Nanobody changes against an Erythrobacter NlpC/P60 protein

The target is an NlpC/P60 family protein, possibly a single domain, from an unclassified Erythrobacter. Its site combines a helical stretch with a strand and neighboring loops.

Target sequence: MSTRGGEIASAAETLIGTRFRLHGRNPETGLDCIGLVGQALESCGRRVHYPQGYTLRNMDIARWLEFAGANGLRDCAGPAERGHILLTQPGPAQHHLLIALGGGQFVHAHAGLRRVVSQRISLTRPPLAQWRVEPDQEQSWPL

Starting nanobody: QVQLQESGGGLVQAGGSLRLSCAASGNILSGYYTGWYRQAPGKEREFVAAISRAGNAYYADSVKGRFTISRDNAKNTVYLQMNSLKPEDTAVYYCASFASRYWGQGTQVTVSS

This is the structural model for those sequences.
Amino acid sequence: MSTRGGEIASAAETLIGTRFRLHGRNPETGLDCIGLVGQALESCGRRVHYPQGYTLRNMDIARWLEFAGANGLRDCAGPAERGHILLTQPGPAQHHLLIALGGGQFVHAHAGLRRVVSQRISLTRPPLAQWRVEPDQEQSWPL
Amino acid sequence: QVQLQESGGGLVQAGGSLRLSCAASGNILSGYYTGWYRQAPGKEREFVAAISRAGNAYYADSVKGRFTISRDNAKNTVYLQMNSLKPEDTAVYYCASFASRYWGQGTQVTVSS
């Protein structure tokens, strides 16, 4: 069984250099951190369910958990492996998503640099959540 | 289809405890989050707690240290242990599956002073 994580990470790598745009969901006009994850998933053939009716800066933990559940992101633990998606909290009202490339390298939508970048990041605190992408084989019907 | 049934609500004195249960029928998605919201009269529904399949728990700040969420996979049931209850915890408590956005009918918790 091929790992879905490797496909997600490779898709995220293709988005490096994409313009940052708050609430951006289209790589041609820009991406934010949710848009980056969404585009990586869509590149692997998944239909993505995006959050509605709120801003990223004020999204509470329940909204993040809903996003994860709706998109097949399963809770996992341990060191970040290639293709894992991490929810971090760099400030009290700030949440940020990272896609792990392995070896401490991550892809993320960097507002300050105004682009999707790859960066080595040392996680000095545990992330709020860490997810692996499940295979998209969830049958909706018996037989 | 998933159905969620809450139980365990009731009237309790401030400082007391209650344990809510959420029994699921059908396939509670084992990789998804299950949890609790509450809604008091005149207020918006607010997040209380959630638990992952792996047992990782998440809490609203207002309940941390007083409430504990847990799950029993053999019984397909999620529990909310509520200790040190305050009148401000009075609300209808709803079990929710975060992937399906289904809500149960709710169970009333009333904390008297």

Numbering is sequential along each chain. Initially, the binder's F47, Y37 and F98 meet the target helix around I61 to E66, while its CDR2 hydrogen-bonds to the target's loop residue D75. All structures here are modeled, so read every effect on binding as a prediction.

Each variant is compared with the parent, the best design so far. Changed residues are always the binder's, and the residues they touch are the target's.

1. R53M replaces a CDR2 arginine lying near the target's R74 and R132. It is predicted to stabilize the complex and becomes the parent. M53 only grazes D75, so the benefit probably comes from removing charge repulsion. The binder also shifts: its Y33 and G31 backbone now hydrogen-bond to D75, while its N56 and Y58 let go of that residue.

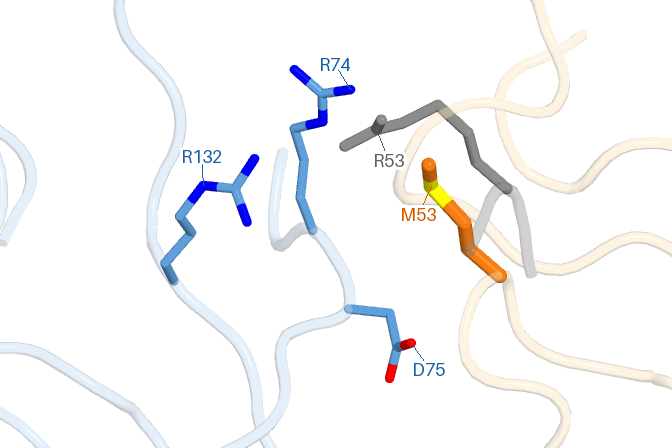
R53M near R74, D75 and R132, with the old side chain gray, the new one orange and target residues blue. Dashes in these pictures mark polar contacts in a single prediction; the discussion ignores those that don't recur across predictions.

2. Y32F changes a CDR1 tyrosine that rests on R74 and hydrogen-bonds to E134, and F98W enlarges a CDR3 ring against L65 and E66. The pair is less likely to bind, by the model. W98 keeps the same partners, but F32 lacks the bonding hydroxyl, and the binder moves, breaking its G31 backbone bond to D75. Either change could be responsible.

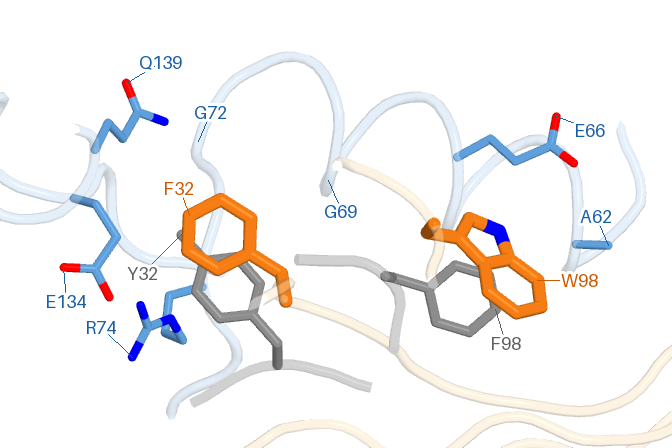
Y32F and F98W near E66, G69, R74 and E134.

3. S52T adds a methyl group to a CDR2 serine in light contact with D75. This is predicted to destabilize the complex severely, and no reliable pose emerges. Branching so near the backbone may fit poorly here.

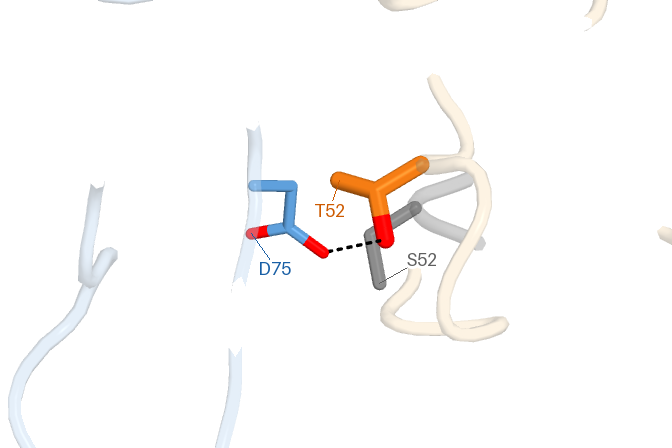
S52T beside D75.

4. G31I replaces the CDR1 glycine that bonds backbone to backbone with D75. Y33W replaces a tyrosine that lies against L65 and hydrogen-bonds to D75 and W131. By the model, binding is less likely, and the placement is uncertain. Isoleucine may disturb a backbone approach that glycine allows, though its effect is not isolated.

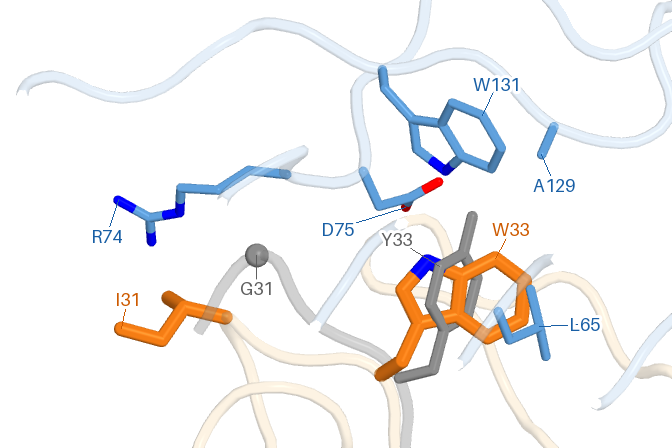
G31I and Y33W overlaid on the parent's pose, near L65, R74, D75 and W131.

5. Y33W again replaces the tyrosine touching L65, D75 and W131, now with S52N at the serine grazing D75. Together they are predicted to stabilize the complex, and both carry forward. In a shifted pose, W33 covers L65, and both new residues hydrogen-bond to D75. An indole and an amide plausibly suit this mix of hydrophobic and acidic surface.

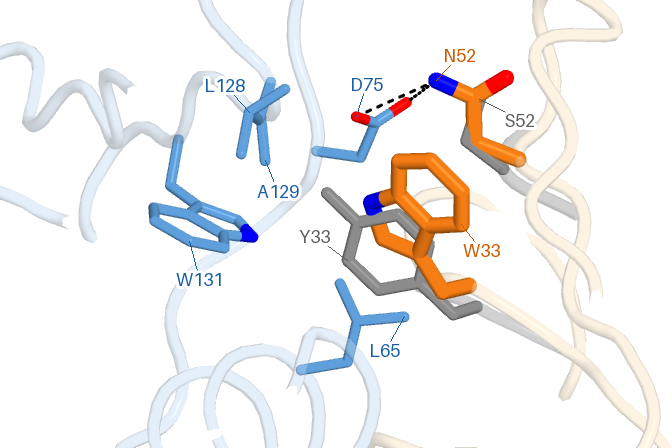
Y33W and S52N among L65, D75, L128, A129 and W131.

6. S30W, G31Y and Y32V remodel CDR1, where S30 brushes R74, G31 bonds to D75 and Y32 rests on R74. Y102W alters a CDR3 residue with no lasting contact. This variant is far less likely to bind, by the model, and has no dependable pose. The added CDR1 bulk may block the approach to the target loop.

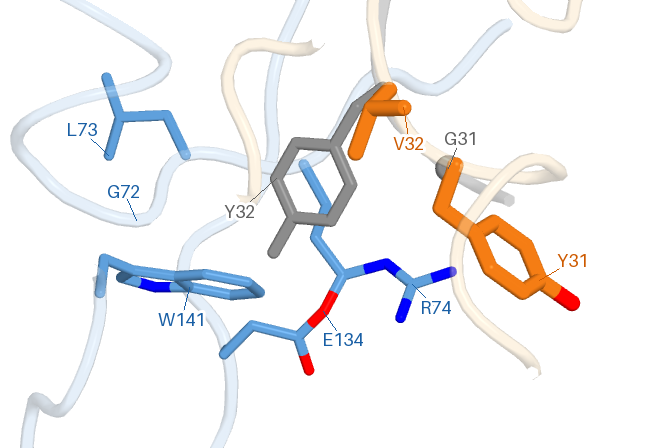
G31Y and Y32V overlaid on the parent's pose, near L73, R74 and E134.

7. A99G removes a CDR3 methyl group that just reaches G69. The change is predicted to destabilize the complex. G99 skims G69 and W141, while the binder loses hydrogen bonds from W33 to D75 and from Y58 to the L128 backbone. The local contacts do not explain these distant losses.

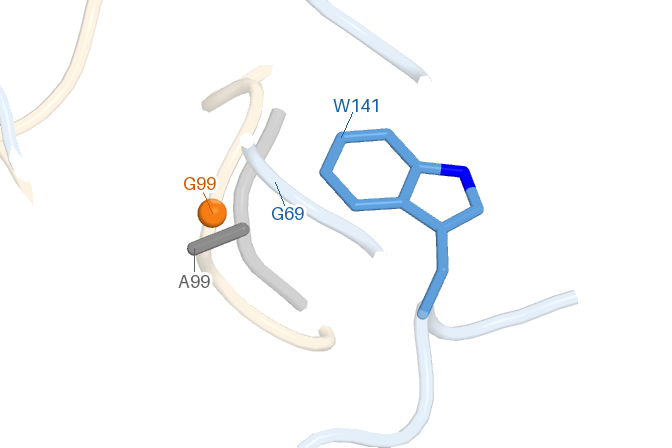
A99G beside G69 and W141.

8. G31S, W33R, F98I and Y102R replace the glycine bonded to D75, the tryptophan on L65 and D75, the phenylalanine on L65 and E66, and a tyrosine without steady contact. Binding becomes much less likely, by the model, with no trustworthy pose. Stripping the aromatic cover from L65 is one possible cause.

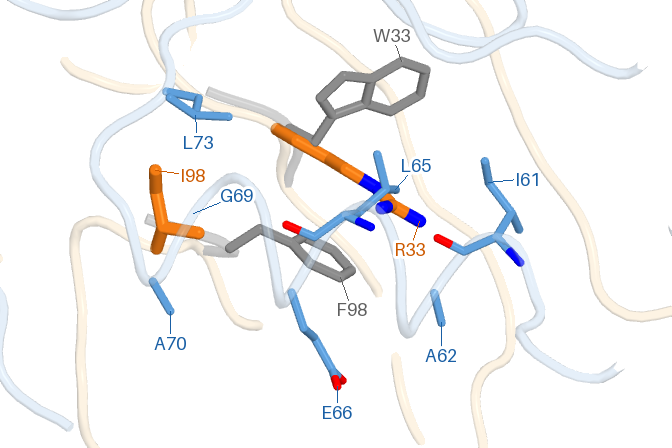
W33R and F98I overlaid on the parent's pose, near A62, L65, E66 and G69.

9. A50G shrinks a CDR2 alanine that grazes L65, and A99V enlarges the alanine by G69. The pair is predicted to destabilize the complex greatly, and the model cannot place it reliably. Valine may crowd the helix, or glycine may loosen CDR2.

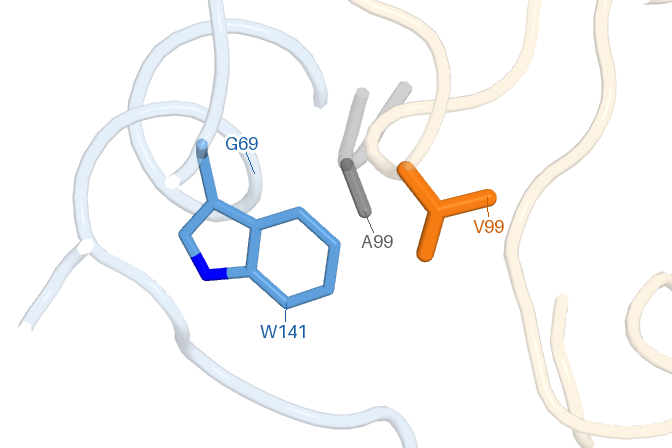
A99V overlaid on the parent's pose, beside G69 and W141.

10. G31I, Y32F and F98W revisit the contacts with D75, R74 and the L65/E66 patch, respectively, alongside A57T at a CDR2 position with no stable partner. By the model, this variant is far less likely to bind. Its pose is unresolved, so no individual cause is clear.

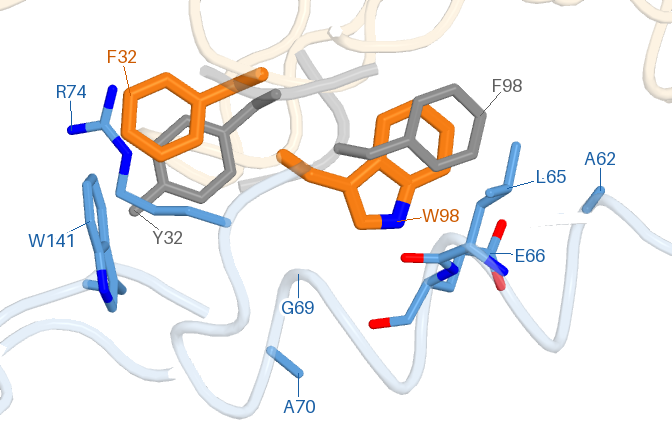
Y32F and F98W overlaid on the parent's pose, near L65, E66 and R74.

11. M53S and A99G shrink residues that lightly touch D75 and G69, respectively. The combination is predicted to stabilize the complex and becomes the parent. Both contacts stay faint. Since A99G alone is unfavorable in the same background, M53S appears to supply the gain, perhaps because a small polar group suits the aspartate's surroundings.

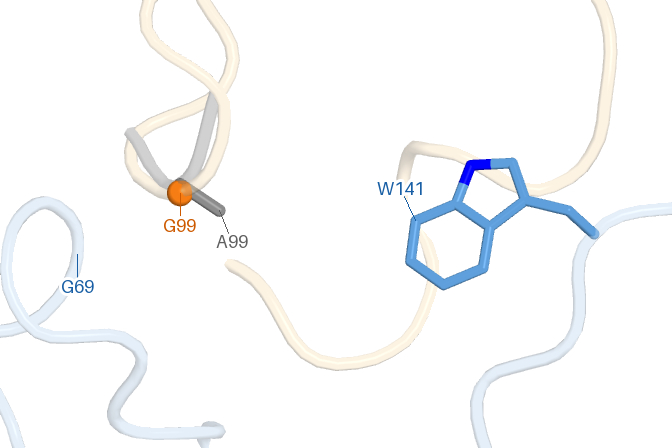
A99G with G69 and W141.

12. A50S adds a hydroxyl to the alanine at the edge of L65. Binding is much less likely, by the model, and no convincing pose remains. A polar group may be costly to bury beside leucine.

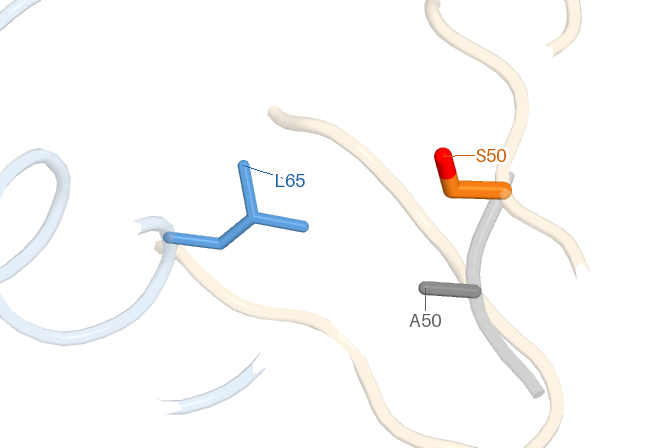
A50S next to L65.

13. G99L puts a large aliphatic side chain where glycine skims G69. It is predicted to destabilize the complex sharply, leaving the pose uncertain. Together with the valine variant, this suggests little room against the helix.

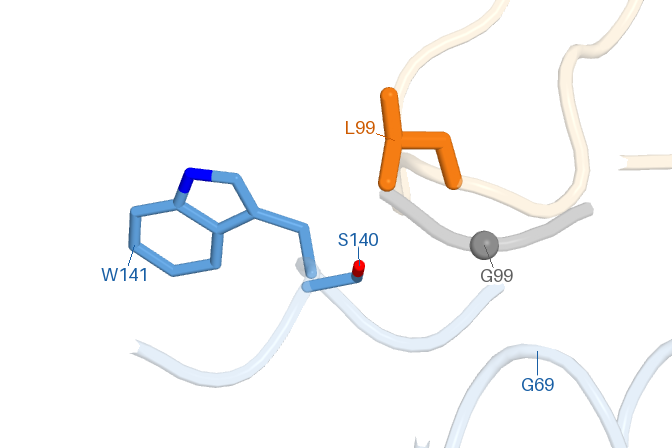
G99L near G69, S140 and W141.

14. Y102L swaps the CDR3 tyrosine that has no consistent partner. The variant is about as likely to bind as the parent, by the model, and is not adopted. Leucine also stays clear of the target, which probably explains the tie.

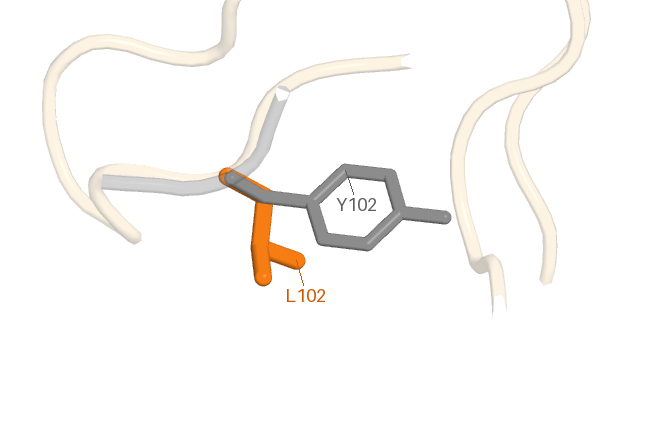
Y102L, with no target residue close enough to draw.

15. N52L replaces the asparagine hydrogen-bonded to D75, and F98V replaces the ring on L65 and E66. These changes are predicted to destabilize the complex. The binder shifts, with L52 against L65, D75 and A129, and V98 against W141. Binder backbone groups gain bonds to D75, but these apparently cannot offset losing the amide and the ring.

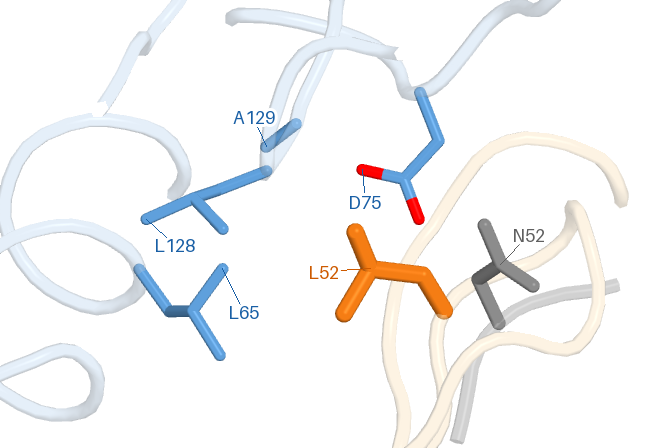
N52L among L65, D75, L128 and A129.

16. A54V, N56L and Y102L change residues without steady contacts. Y58H replaces a CDR2 tyrosine that lies on I61 and L128 and hydrogen-bonds to the L128 backbone. This variant is more likely to bind, by the model, and becomes the parent. V54 reaches A77, L56 brushes P127 and L128, H58 preserves the tyrosine's interactions, and the binder's S53 gains a hydrogen bond to D75. Since Y102L alone is neutral, the CDR2 changes probably help as a group by extending nonpolar contact.

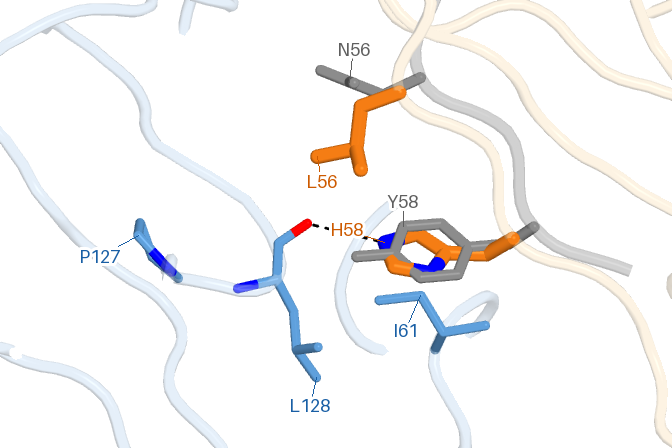
N56L and Y58H near I61, P127 and L128.

17. Y32E replaces the ring on R74, W33Y the ring on L65, D75 and A129, L56M the leucine near P127 and L128, and R101I a CDR3 arginine against W141 and P142. The set is predicted to destabilize the complex strongly. E32 forms a salt bridge with R74, Y33 bonds to the L128 backbone, M56 rests on L128, and I101 moves to G69 and A70. The lost packing on A129, W141 and P142 may outweigh these gains.

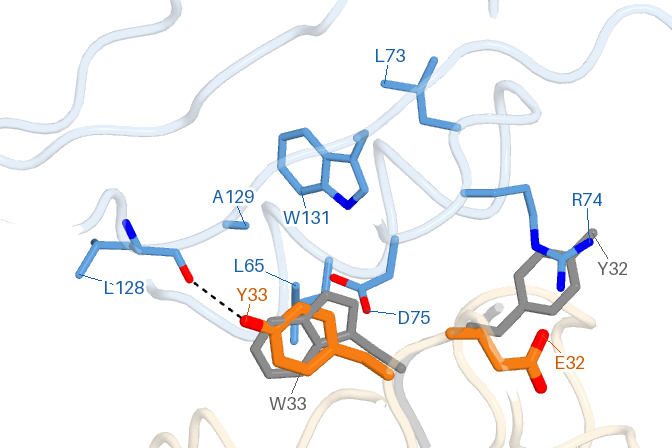
Y32E and W33Y near L65, R74, D75, L128 and A129.

Variant 16 is the best overall. It has a confidently modeled interface and is far more likely to bind than the starting design, by the model.

Final nanobody: QVQLQESGGGLVQAGGSLRLSCAASGNILSGYWTGWYRQAPGKEREFVAAINSVGLAHYADSVKGRFTISRDNAKNTVYLQMNSLKPEDTAVYYCASFGSRLWGQGTQVTVSS

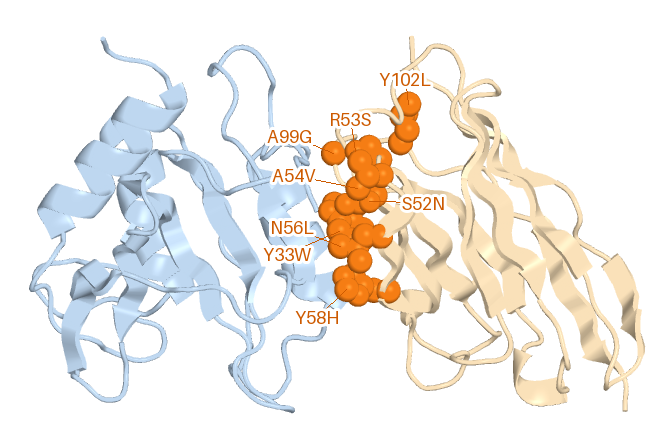
The final complex, with the target pale blue, the binder pale orange and side chains that differ from the start as orange spheres.

The predictions favor a binder that surrounds the target's D75 with hydrogen bonds, from the G31 backbone, an amide at 52 and a small polar residue at 53. They also favor aromatic W33 and F98 over the target's L65, and modest hydrophobic side chains at 54 and 56 toward its A77 and L128. The binder's H58 sits on the target's I61 and L128, its Y32 on R74, and its R101 on W141 and P142. Framework residues F47 and Y37 hold the target helix, though neither is varied.

On the binder, the predictions argue against arginine at 53, threonine at 52, serine in place of A50, and anything larger than alanine at 99. Keeping G31 also looks prudent, although it is only ever changed alongside other residues.